Target, alpha-ribazole phosphatase from an Armatimonadota bacterium: MVTRLFLVRHGETEWNAAHRIQGQTDVPLNEQGLRQASAVAAYLAAESLTAVYASNLSRARQTAEAIAAVHGLPVHLAPELREVDFGEWEGLDEAAIAARFPEEYRLWREDSLRHRPPGGETIAALRARAAQVYDRVVAAHAGETVALVGHGGSIRALVLHAIGLPLEAYSRLRMRNAAVSLVEIGDRGPVLARFNHTCFLEE

Starting binder, a nanobody (VHH): QVQLQESGGGLVQPGGSLRLSCAASGFTFSTAGLRWYRQAPGEEREFVAFIHAKKGKTNYADSVKGRFTISRDNGKNTLYLQMNSLKPEDTAVYFCVAQGEGFDPSWGQGTQVTVSS

The target site spanned E47 to Y53, A69 to A78, and a helix carrying V133, R136, V137 and A140 that ran into the H141 to E144 loop. Numbering was sequential along each chain, with no antibody scheme. All structures and outcomes were model predictions, untested by experiment.

The P105->M variant was predicted to perform better against the target than the starting design. This CDR3 position rested on target A140 both before and after, so the contacts offered little explanation, although binder N59 newly settled against target S48 and T50. The variant became the current lead.

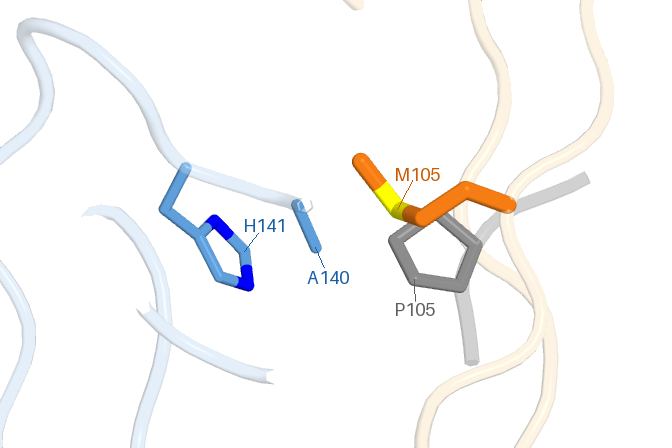
P105->M near target A140 and H141, with the old side chain gray, the new one orange and target residues blue. Dashes in these pictures mark polar contacts in a single prediction; only those that persist from model to model count as bonds in the text.

F50->L/G100->L/G102->T was modelled to bind more weakly than the current lead and was dropped. In CDR3, T102 traded a backbone hydrogen bond with target H76 for a bond to the target L77 backbone and packing on Y53 and H76. L100 found no lasting partner. In CDR2, the smaller L50 lost target L73, one possible cause.

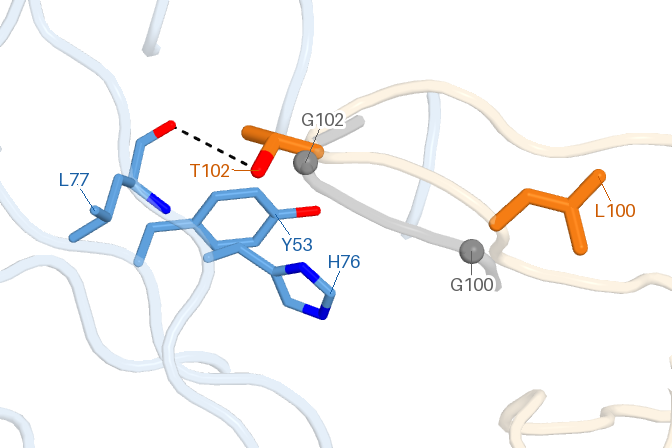
G102->T and G100->L near target Y53, H76 and L77.

With R35->N/F50->S/N59->S/G102->R in the sequence, predicted affinity was far lower, and the lead stood. The binder could not be placed reliably. Losing the salt bridge from R35 in CDR1 to target E144, or the F50 ring against target T50 and L73, could each have contributed.

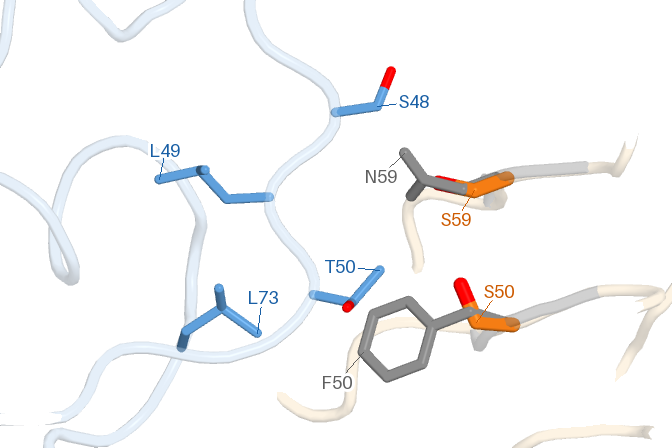
N59->S and F50->S overlaid on the earlier pose, near target S48, T50 and L73.

Relative to the current lead, H52->E/N59->I/G100->L raised predicted affinity and was carried forward. In CDR2, I59 kept packing on target S48 but gave up a hydrogen bond to its backbone and contact with target T50. E52 only grazed target H71 to L73, where histidine had leaned on L73. L100, like glycine, just brushed target H76. These sparser contacts did not explain the gain.

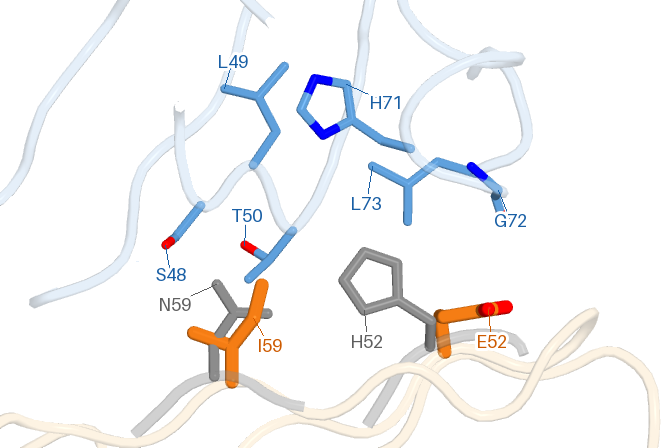
N59->I and H52->E near target S48 to T50 and H71 to L73.

The E52->H/I59->N/F103->A/M105->P variant was predicted to perform far worse than the current lead, and gave no dependable complex. Three mutations restored starting residues, so suspicion fell on A103 in CDR3. Its methyl group could hardly replace a ring that had touched target Y53, A78, V133, R136 and V137.

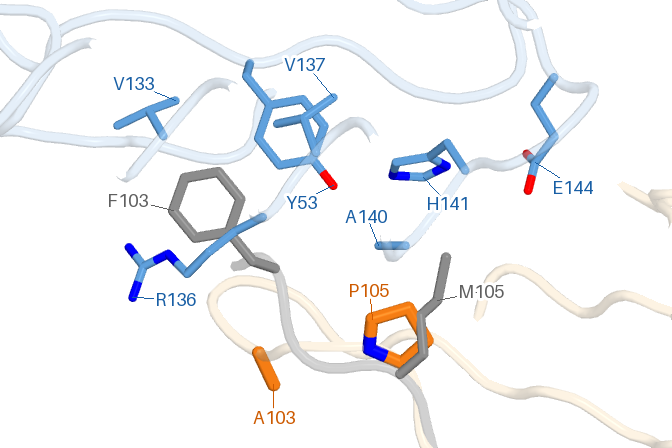
F103->A and M105->P overlaid on the earlier pose, near target Y53, V133, R136 and A140.

Against the target, the F50->W/L100->A/G102->D/F103->L form was computed to perform far worse than the current lead. W50 retained target T50 and L73, and A100 still skimmed H76. However, D102 lost the backbone bond to target H76, and L103 left the hydrophobic patch around target Y53 entirely. The damage appeared to lie in CDR3.

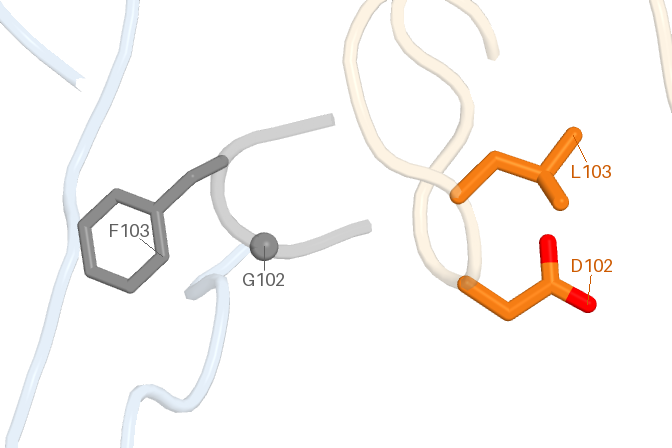
F103->L and G102->D, with the old binder overlaid on the new pose.

Compared with the current lead, F50->L/Q99->N/L100->F/F103->Y was predicted to bind far more weakly. No trustworthy pose emerged. Shortening Q99 in CDR3 may have broken its hydrogen bond to target Y53, and the hydroxyl of Y103 may have suited the mostly nonpolar patch poorly, but neither was isolated.

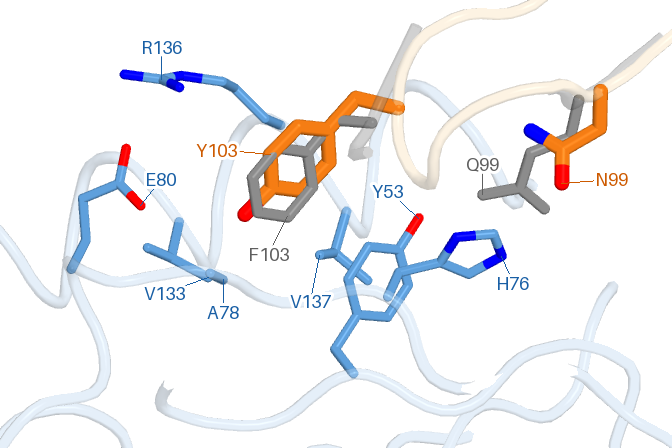
F103->Y and Q99->N near target Y53, H76, V133 and R136.

Once F50->D alone was introduced, predicted affinity fell far below the lead's, and the binding position became uncertain. Phenylalanine had covered target T50 and L73. A short, charged aspartate probably could not replace that packing and would have been costly to bury.

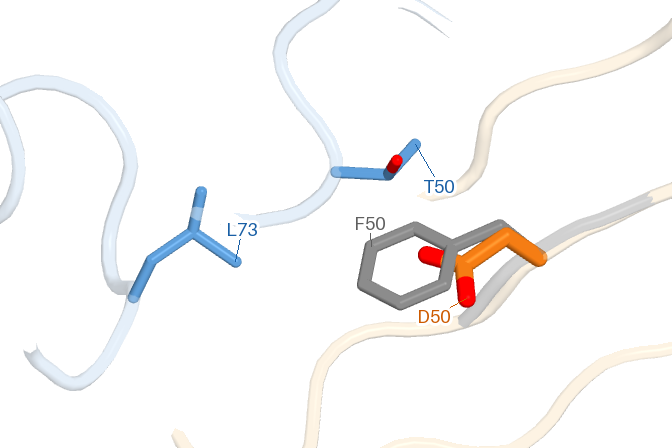
F50->D overlaid on the earlier pose, near target T50 and L73.

With the current lead as baseline, T31->D/E52->H/Q99->L/M105->P sharply lowered predicted affinity. L99 lost the hydrogen bond to target Y53, P105 lost target H141, and binder G102 no longer bonded to target H76. A hydrogen bond from H52 to the target H71 backbone and a salt bridge from binder D104 to target R136 did not compensate. Position 31 in CDR1 stayed off the interface.

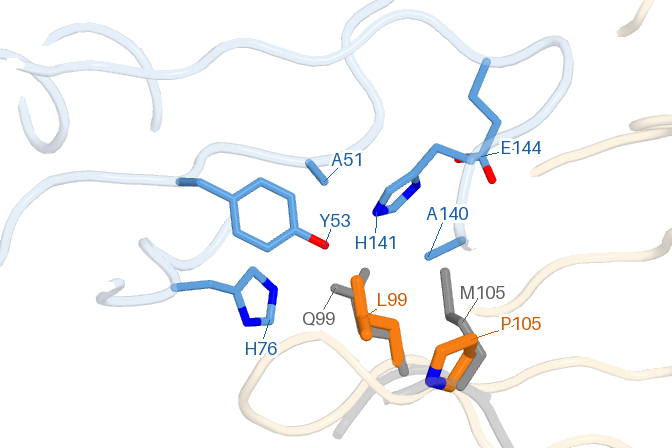
Q99->L and M105->P near target Y53, H76, A140 and H141.

The E52->H/I59->N/F103->D variant also performed far worse than the current lead in the predictions. H52 touched target L73, and N59 touched target T50. D103 formed a salt bridge with target R136 but surrendered the ring's broad packing, suggesting that charge pairing was a poor substitute for hydrophobic coverage here.

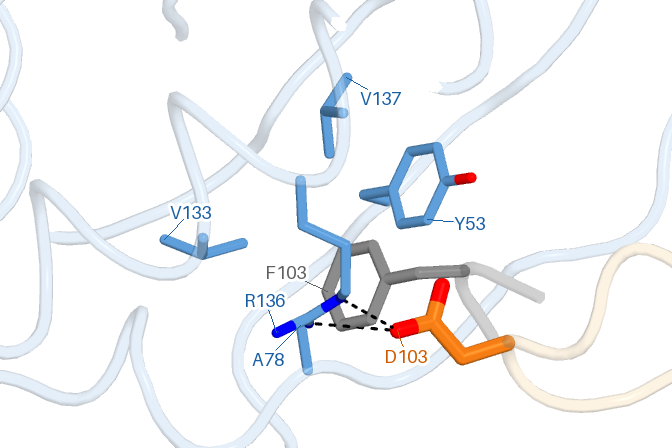
F103->D near target Y53, A78, V133, R136 and V137.

The K54->Q/K55->R/Q99->L/F103->M form was predicted to outperform the current lead, and replaced it. In CDR2, Q54 sat more closely against target G72, and R55 hydrogen-bonded to the backbone of target A69 and V70, where lysine had made no stable contact. Flexible, nonpolar M103 kept all the ring's partners except target V137. L99 stayed on target H76 without the Y53 bond, and the L100 backbone gained a bond to H76. The new hydrogen bonds plausibly helped, though no single mutation could be credited.

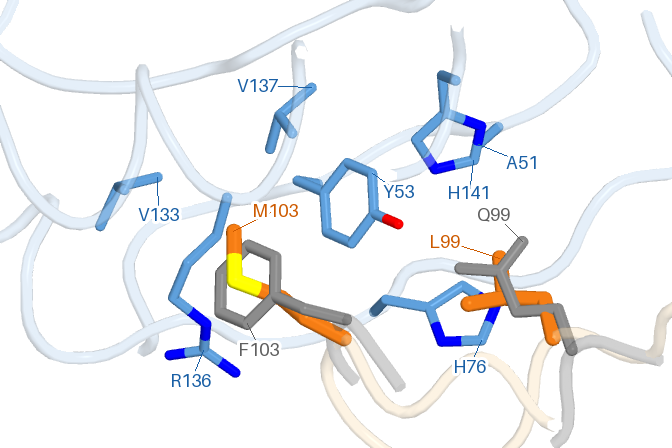
F103->M and Q99->L near target Y53, H76, V133 and R136.

Q54->I/I59->P/L99->F was modelled to bind more weakly than this new lead. I54 and P59 kept their respective target partners, G72 and S48. F99 added target A51, Y53 and H141, but binder L100 and G102 both lost their backbone bonds to target H76. The bulkier ring may have displaced CDR3.

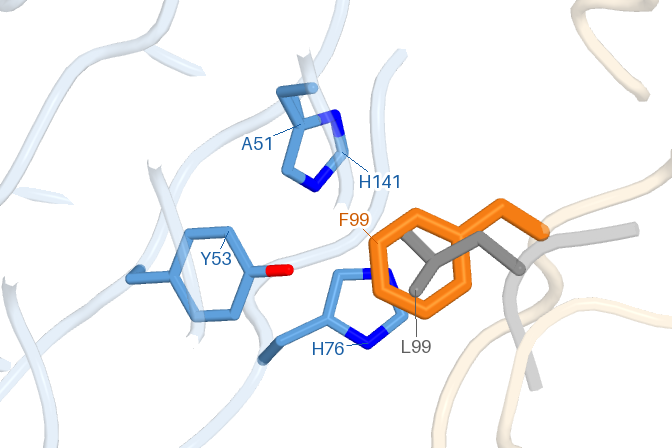
L99->F near target A51, Y53, H76 and H141.

With only I59->N in place, predicted affinity was lower than the lead's. Asparagine touched target T50 as well as S48, so lost contacts were not the explanation. This reversal supported keeping isoleucine, perhaps because it was easier to shield from water.

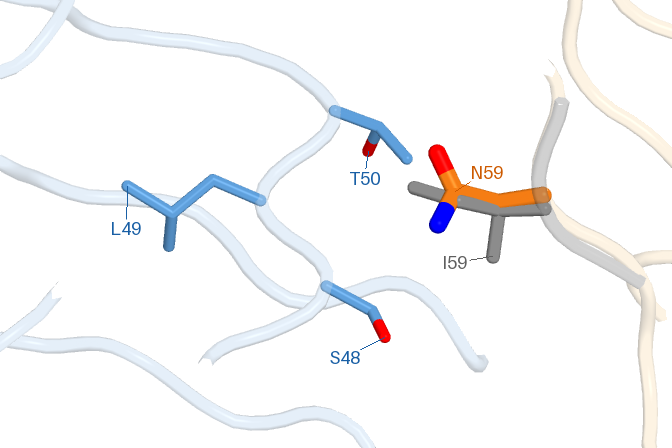
I59->N near target S48, L49 and T50.

From the same baseline, R35->Q greatly lowered predicted affinity and left no convincing binding mode. Arginine had formed a salt bridge with target E144 and a hydrogen bond to the target T50 backbone. Shorter, neutral glutamine presumably could not tie the two loops together.

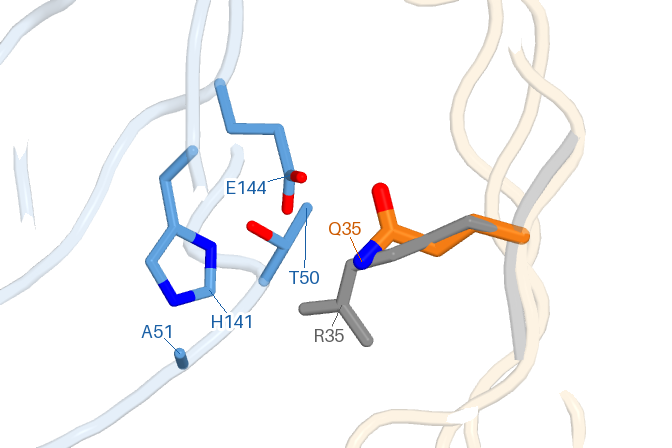
R35->Q overlaid on the earlier pose, near target T50 and E144.

The F50->L/R55->Q/L99->I variant was predicted to perform far worse than the current lead. L50 and I99 kept their partners, but Q55 lost the bonds to target A69 and V70. In the binder framework, Y37 lost its bond to target A142 and F47 slipped off target G143. Loosening at both ends of the site probably contributed.

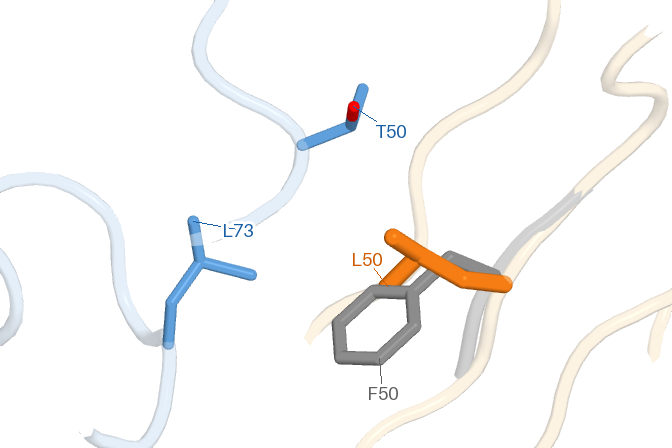
F50->L near target T50 and L73, with the old binder overlaid on the new pose.

The best design carried H52->E/K54->Q/K55->R/N59->I/Q99->L/G100->L/F103->M/P105->M. It was predicted to bind far better than the start, with a confidently modelled interface.

Its sequence: QVQLQESGGGLVQPGGSLRLSCAASGFTFSTAGLRWYRQAPGEEREFVAFIEAQRGKTIYADSVKGRFTISRDNGKNTLYLQMNSLKPEDTAVYFCVALLEGMDMSWGQGTQVTVSS

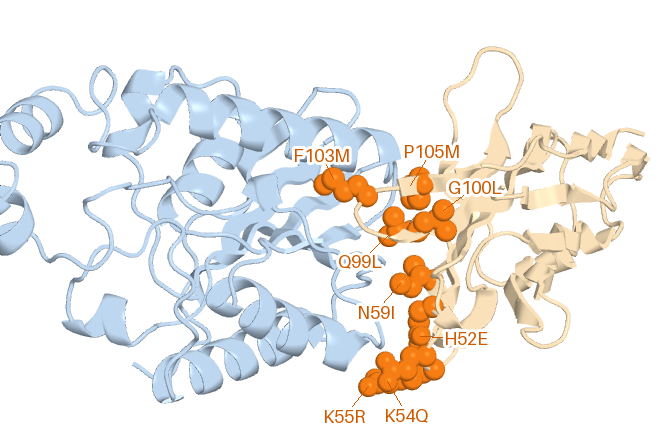
The final complex, with the target pale blue, the binder pale orange and mutated side chains as orange spheres.

Overall, the predictions favored a long, positive R35 reaching target E144, an aromatic residue at binder position 50 over target T50 and L73, and nonpolar I59 beside target S48. Single mutations supported those three positions. Evidence from combined mutations favored methionine or phenylalanine at 103 on the target Y53 patch, and arginine at 55 against the target A69 and V70 backbone. Methionine beat proline at 105 beside target A140. The best design also kept CDR3 backbone bonds to target H76, with framework Y37 and F47 on the target E144 loop.

The predictions argued against a neutral residue at 35 or an acid at 50. Less directly, they disfavored leucine at 50, replacing G102, and small or charged residues at 103.